# Side-chain chemistry of a minibinder against a plant arsenate reductase

The target was a glutathione/glutaredoxin arsenate reductase from Pentapetalae: MAARSITYITGSQLLSLKRLPNIAIVDVRDDERSYDGHIAGSLHFASDTFRDKIPSLIQAANGKDTLVFHCALSQVRGPKCARRLAEYLAESKDDAGIKNIMVLERGFNGWEASGRPVCRCTEVFCKGHTEQAQQ

The starting design was a helical minibinder of 79 residues: SKEEKFEKMMEKIKKSLKERGVEDLADKVKSILSKNVKNPNRKKAFKEIFALLAKRIGKKAKEVVAYAYELFIDFMSDN

Backbone model:
Amino acid sequence: MAARSITYITGSQLLSLKRLPNIAIVDVRDDERSYDGHIAGSLHFASDTFRDKIPSLIQAANGKDTLVFHCALSQVRGPKCARRLAEYLAESKDDAGIKNIMVLERGFNGWEASGRPVCRCTEVFCKGHTEQAQQ
Amino acid sequence: SKEEKFEKMMEKIKKSLKERGVEDLADKVKSILSKNVKNPNRKKAFKEIFALLAKRIGKKAKEVVAYAYELFIDFMSDN
């Protein structure tokens, strides 16, 4: 498979994309997830163990063709983890249906500073909470 | 080497401090991080760095600390 390009998107673009069923948001912050909020529906894959967890990420993102990475600022950890996934998929015979790898510019801090919605649940894989949801 | 990687990390942090007018605090930040490499307590170390910077530049310390934290985690992850 050809290596995927990594594209940067804005918070406004992510708001629009979140309405679609094919998007996974991958939060690669480390300790911050335990005391800061997060983007609703995001999956936590801490950067310091990310490479070993790529198979788990692919399984958790089953059915998603677009993964949006972010860390706090999306200047170090987010882009690095996105590149690691792209490299992994380029070496794999099965790309798991992943077509797009994106990075949320300005990360979680930019998202929060712009007044966008923040979830404070404790789920590693946030479901975008409703009483009925199990996603 | 690991020493060279640490110094490269500190040059990036120093540049961020300079951009906010607190480059004079770079040696103290370096001291705190050096101790943390040997005796890890990231939460305490970065609270200390935040307090140091916030005394001088207020809320602007948040972005500098977040950047330094990302760089330090990357440095420690041995990738």

The site centred on the target loop from C71 to V76. Around it lay the target's acidic D30, D31 and E32, its S47–D48 loop, and its basic R77, K80 and R84. The binder approached mainly through helix 4. Below, target residues are always identified as such, and all others belong to the binder.

All structures and effects on binding were computed, not measured. Each candidate was made from, and compared with, the best design so far, and its changes were discarded unless stated otherwise.

## Helix 4 and the acidic patch

The first candidate combined R42→Y, E63→D and D78→E. R42, on helix 3, had formed a salt bridge with target D31, E63 had grazed target L73, and D78 had lacked a steady partner. Binding was predicted to weaken greatly, and no reliable complex emerged. Loss of the salt bridge may have contributed.

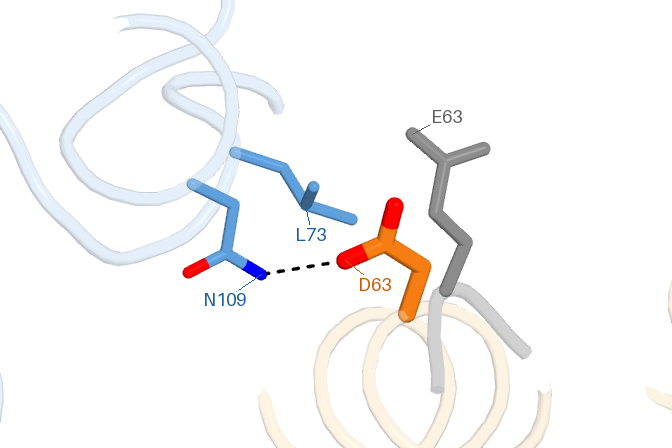
E63→D near target L73 and N109, with the old side chain gray, the new one orange and target residues blue. Only one of the repeated predictions is pictured each time, with dashes for its possible hydrogen bonds; the text goes by what most predictions agree on, which may be fewer bonds.

Y67→H, E70→R and I73→T came next. Y67 and I73 had rested on target V76 and R77 respectively, while E70 had hydrogen-bonded to the central loop's backbone and paired with target R77. The changes were predicted to weaken binding severely, leaving the binder's placement uncertain. Arginine probably could not replace a carboxylate that accepted backbone hydrogen bonds beside a positive charge.

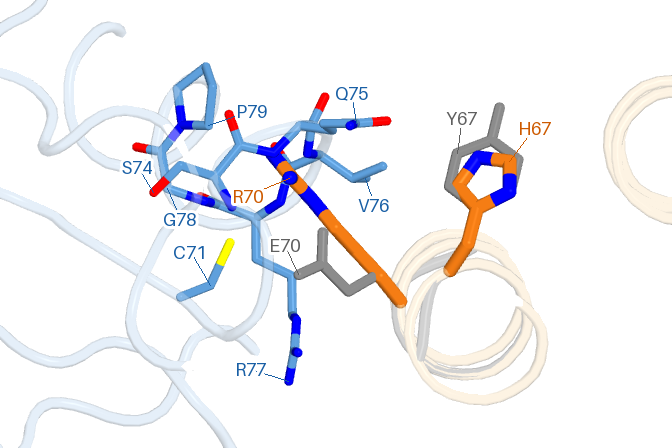
E70→R and Y67→H overlaid on the earlier pose, near target Q75, V76 and R77.

K62→V, Y67→F and Y69→V altered a light contact with target E112, the packing on target V76 and a hydrogen bond to target D31, respectively. This candidate was predicted to weaken binding and had no dependable pose. All three changes removed polar groups, with the Y69 hydroxyl a plausible loss at the interface.

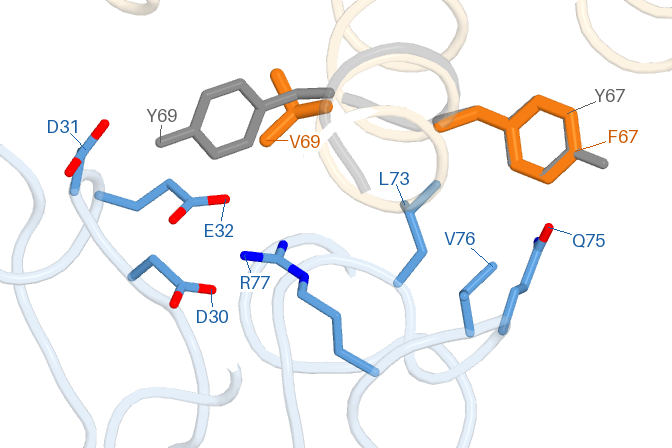
Y67→F and Y69→V near target D31, E32 and V76.

Y69→H was paired with S77→N. Y69 had touched target D31 and E32, and S77 had lain against target D48. The pair was predicted to strengthen binding and was carried forward. H69 hydrogen-bonded to both target D31 and E32, N77 added a hydrogen bond to target S47, and E70 and I73 packed more extensively. A better polar fit was the likely reason, though neither change was tested alone.

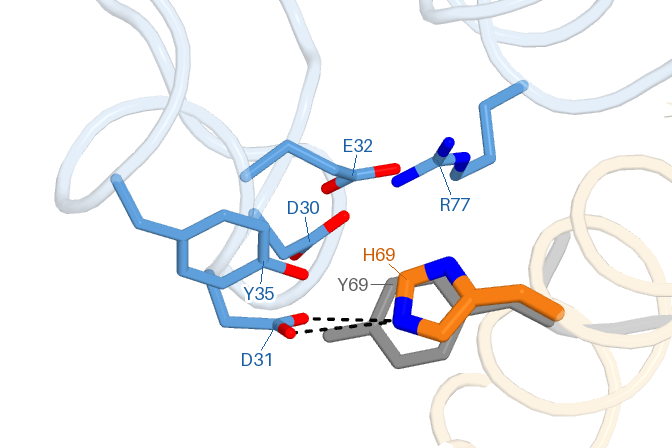
Y69→H beside target D31 and E32.

## The flanks of the central loop

L71→P and D74→E replaced two residues touching target V76, of which D74 also formed a salt bridge with target K80. Predicted binding weakened sharply, without a settled pose. Proline, which lacks a backbone amide hydrogen, probably disturbed helix 4.

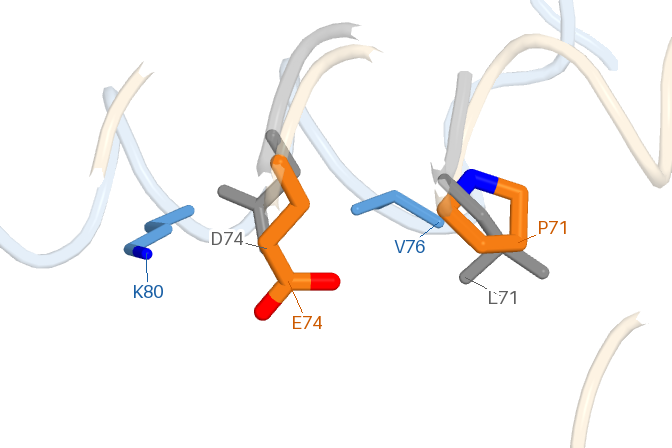
D74→E and L71→P overlaid on the earlier pose, near target V76 and K80.

Another candidate carried R42→Y, A54→K and D78→E. R42 had paired with target D31 and D78, by now, with target K80, while A54 had no stable contact. The set was predicted to weaken binding greatly. Y42 lay against target D31 without a charge pair, E78 kept its salt bridge, and L71 lost its packing on target V76. These shifts did not clearly explain so large an effect.

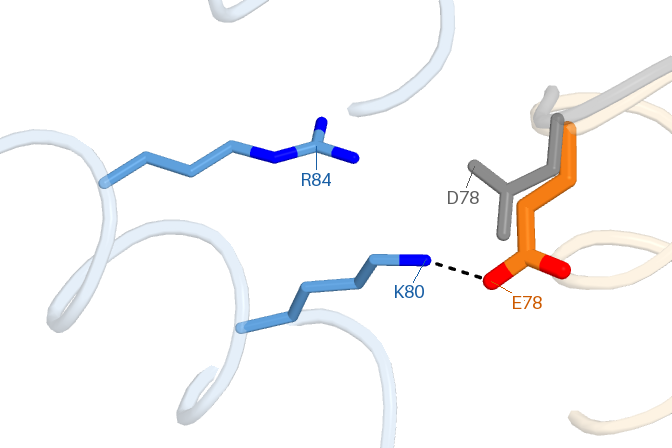
D78→E near target K80 and R84.

H69→K and N77→H exchanged the residues that hydrogen-bonded to the acidic patch and to target S47. Binding was predicted to weaken markedly, and the binder could not be placed reliably. Although lysine complemented the patch's charge, side-chain shape may have mattered more at one or both positions.

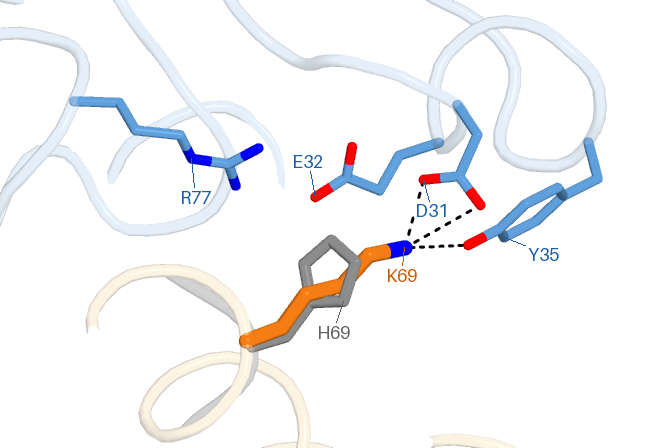
H69→K near target D31, E32 and Y35.

R42→Y, E63→D and D78→E were then applied with H69 and N77 present. The old residues had paired with target D31, brushed target L73 and paired with target K80, respectively. The changes were predicted to strengthen binding greatly, and all were kept. E78 bridged to both target K80 and R84, Y42 rested on target D31, and K43 gained contact with target Y35, although L71 loosened from target V76.

Glutamate's longer reach may have helped, but context evidently mattered, since the same changes had fared poorly in the starting design. The earlier candidate with Y42, K54 and E78 differed only at positions 54 and 63, and the marginal contact of D63 did not explain that gap.

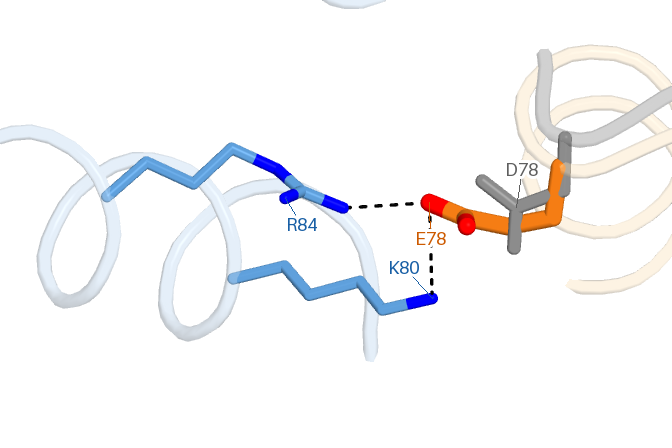
D78→E beside target K80 and R84.

## The face of helix 4

H69→Y, E70→Y and D74→Y put tyrosines where the binder had met the acidic patch, the central loop's backbone and target K80. They were predicted to weaken binding severely, and no convincing complex formed. The bulky rings probably crowded the interface while removing two salt bridges.

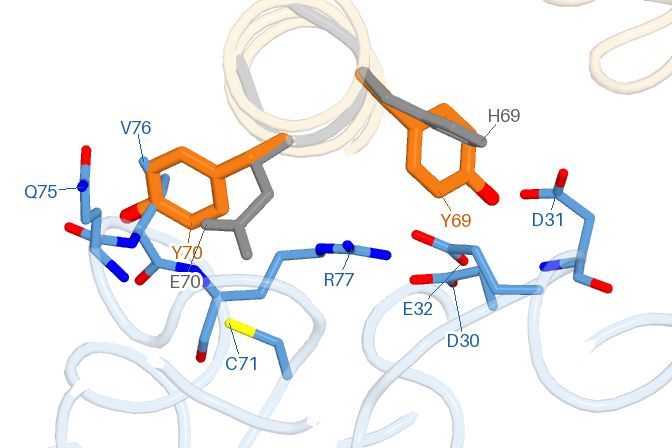
E70→Y and H69→Y overlaid on the earlier pose, near target D31, E32 and R77.

L71→D and I73→V changed a leucine that skimmed target V76 and an isoleucine lying against target D30 and R77. A large weakening of binding was predicted, with the pose unresolved. A charge beside valine, reduced packing at position 73, or both could have been responsible.

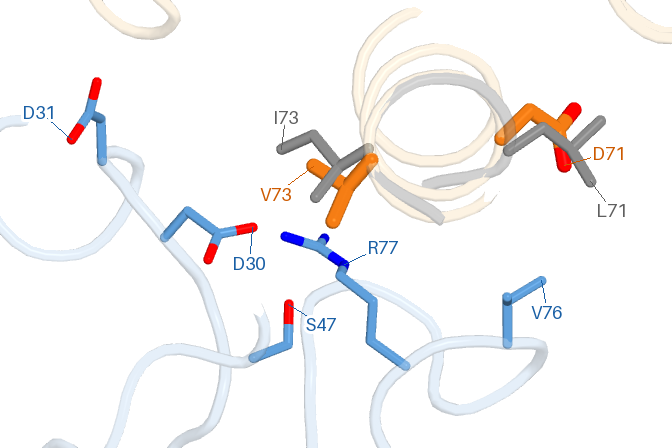
I73→V and L71→D near target D30, V76 and R77.

E70→L and E78→D altered the glutamates that held the central loop and target K80 and R84. Modelled binding became far weaker, with no trustworthy pose. Leucine's side chain could accept no hydrogen bonds, and the shorter aspartate may have compounded the loss.

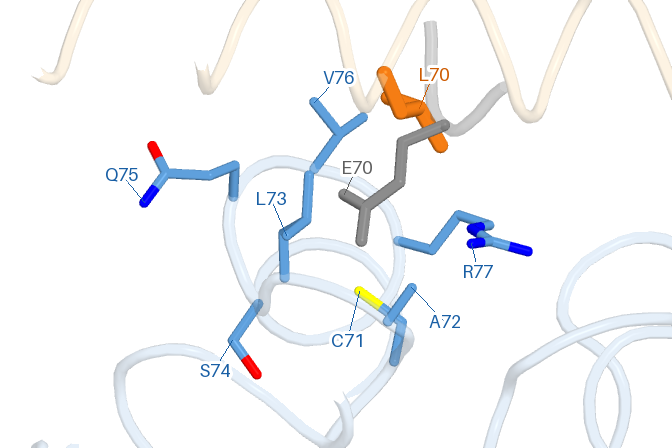
E70→L beside target residues C71 to R77.

E70→Y was also combined with N77→M, replacing the hydrogen-bond partners of the central loop and target S47. This was predicted to weaken binding greatly and left the complex undefined. Tyrosine's hydroxyl was probably a poor substitute for a compact carboxylate, and methionine lacked asparagine's amide.

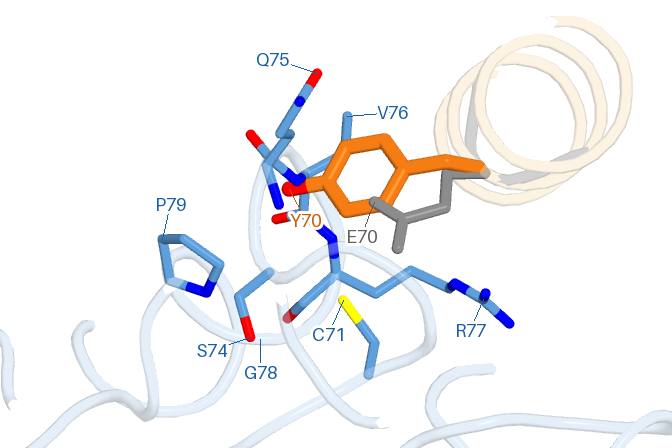
E70→Y overlaid on the earlier pose, near target S74, V76 and R77.

## Supporting helices and the loop's nonpolar residues

I13→V in helix 1 and A54→K in helix 3 involved residues with no lasting target contact. Together they were predicted to strengthen binding, and both entered the best design so far. Neither new residue engaged the target, but Y67 now packed against target Q75 and E70 hydrogen-bonded to that residue's backbone. The effect was presumably indirect, perhaps through helix packing, and could not be assigned to either change.

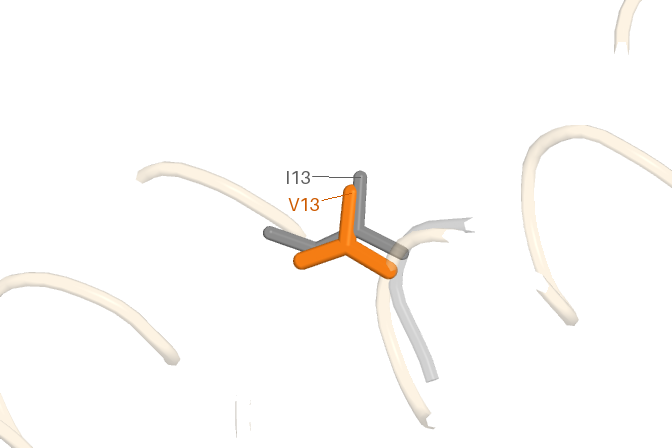
I13→V, with no target residue near enough to be drawn.

A66→D and L71→N replaced residues seated on target L73 and V76. Binding was predicted to weaken sharply, and no clear pose remained. These nonpolar target side chains probably offered little compensation for stripping water from polar groups.

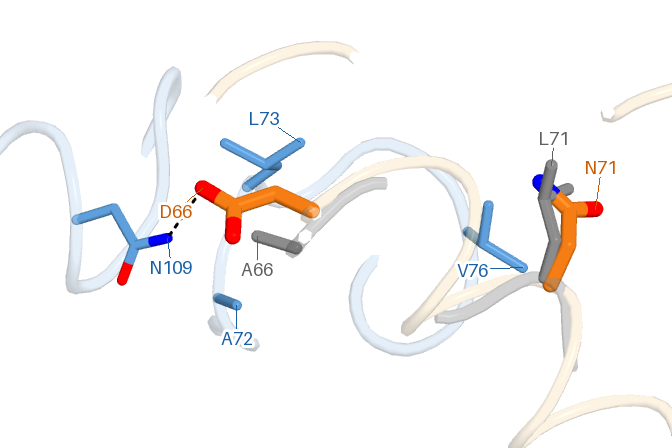
A66→D and L71→N near target L73 and V76.

K43→Y, D63→W and E70→F introduced aromatic rings at contacts with target Y35, target L73 and the central loop's backbone. The candidate was predicted to weaken binding severely and lacked a reliable placement. As with every replacement of E70, loss of the carboxylate was the likeliest cause, although it was never isolated.

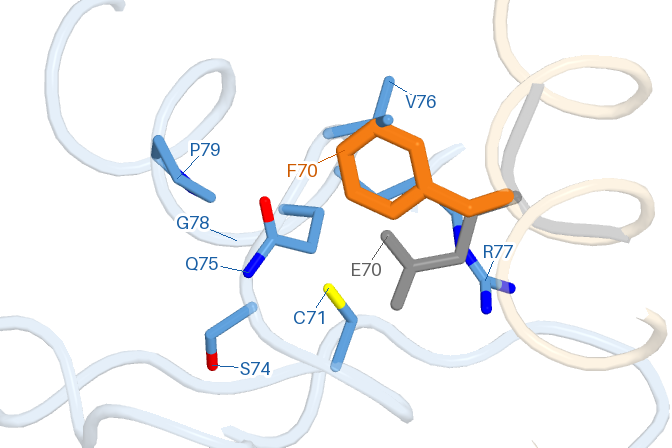
E70→F overlaid on the earlier pose, near target S74, Q75 and R77.

Y42→F, A66→G and L71→P changed residues that had packed against target D31, L73 and V76, respectively. Predicted binding weakened greatly, leaving the arrangement in doubt. Glycine and proline both disfavor helices and may have destabilized helix 4.

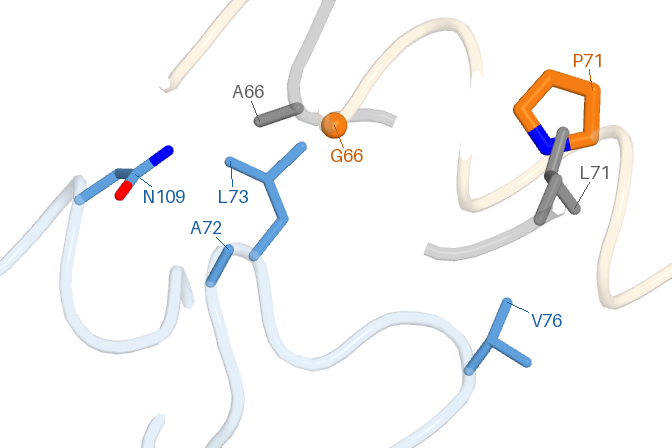
A66→G and L71→P near target L73 and V76.

## The charged edges of the site

Y42→F next accompanied D74→S. Y42 had touched target D31, and D74 had paired with target K80. The two were predicted to weaken binding markedly. F42 kept its contact, but S74 made only a hydrogen bond to target K80. Y67 lost target Q75, and E70 lost its backbone bonds to target S74 and Q75, suggesting that the salt bridge had helped to seat the helix.

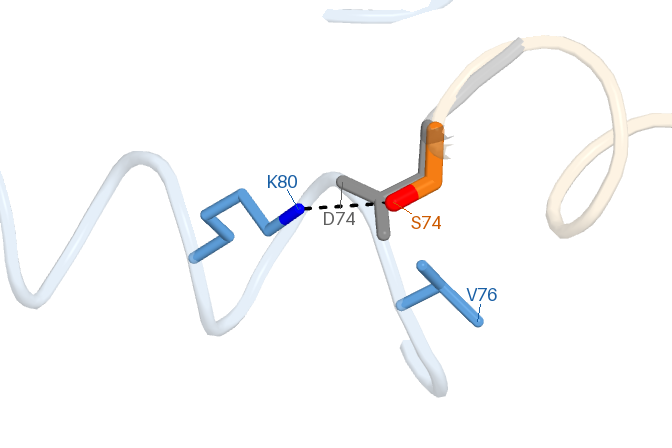
D74→S near target V76 and K80.

K43→E and H69→M altered the contact with target Y35 and the hydrogen bond to target D31. Much weaker binding was predicted. E43 still touched target Y35, whereas M69 had no steady partner. The missing hydrogen bond and the added negative charge near the acidic patch were both plausible causes.

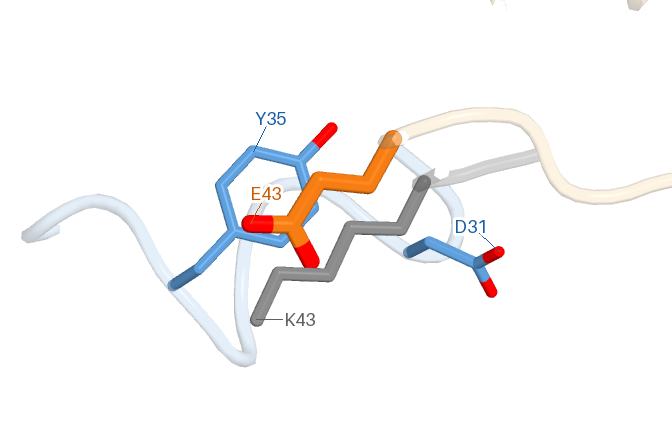
K43→E near target D31 and Y35.

D74→S and E78→K replaced both acidic partners of target K80. They were predicted to weaken binding greatly. S74 only grazed target V76, K78 made no stable contact, and Y67 and E70 lost the same loop contacts as in the other S74 candidate. That recurrence suggested that charge pairing at this edge supported the centre.

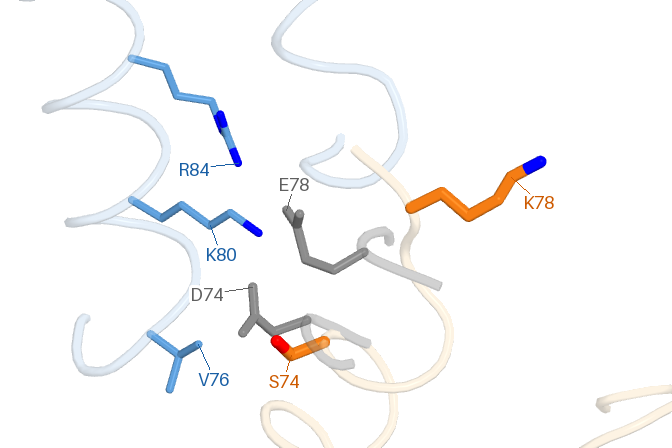
D74→S and E78→K near target V76, K80 and R84.

## The complete interface

The best design overall carried I13→V, R42→Y, A54→K, E63→D, Y69→H, S77→N and D78→E, and was predicted to bind far more strongly than the starting design, with a confidently modelled interface.

Its sequence was: SKEEKFEKMMEKVKKSLKERGVEDLADKVKSILSKNVKNPNYKKAFKEIFALLKKRIGKKAKDVVAYAHELFIDFMNEN

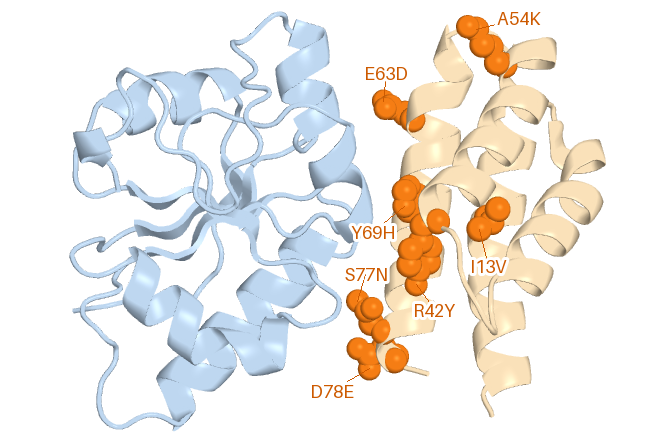
The final complex, with the target pale blue, the binder pale orange and side chains that differ from the start as orange spheres.

The predictions favored an intact helix 4 presenting E70 to the backbone of target A72 through V76 and to the charge of target R77. Around it they favored nonpolar A66, L71 and I73, with Y67 against target Q75. At the edges they preferred acidic D74 and E78 opposite target K80, and hydrogen-bonding H69 and N77 opposite target D31 and S47. Y42, K43, K62 and D63 completed the rim, although the set containing Y42, D63 and E78 helped only once H69 and N77 were present.

Because changes always came in groups, these individual roles remained inferences. The predictions disfavored candidates that replaced E70, put proline or glycine in helix 4, made positions 66 or 71 polar, or removed the acids facing target K80.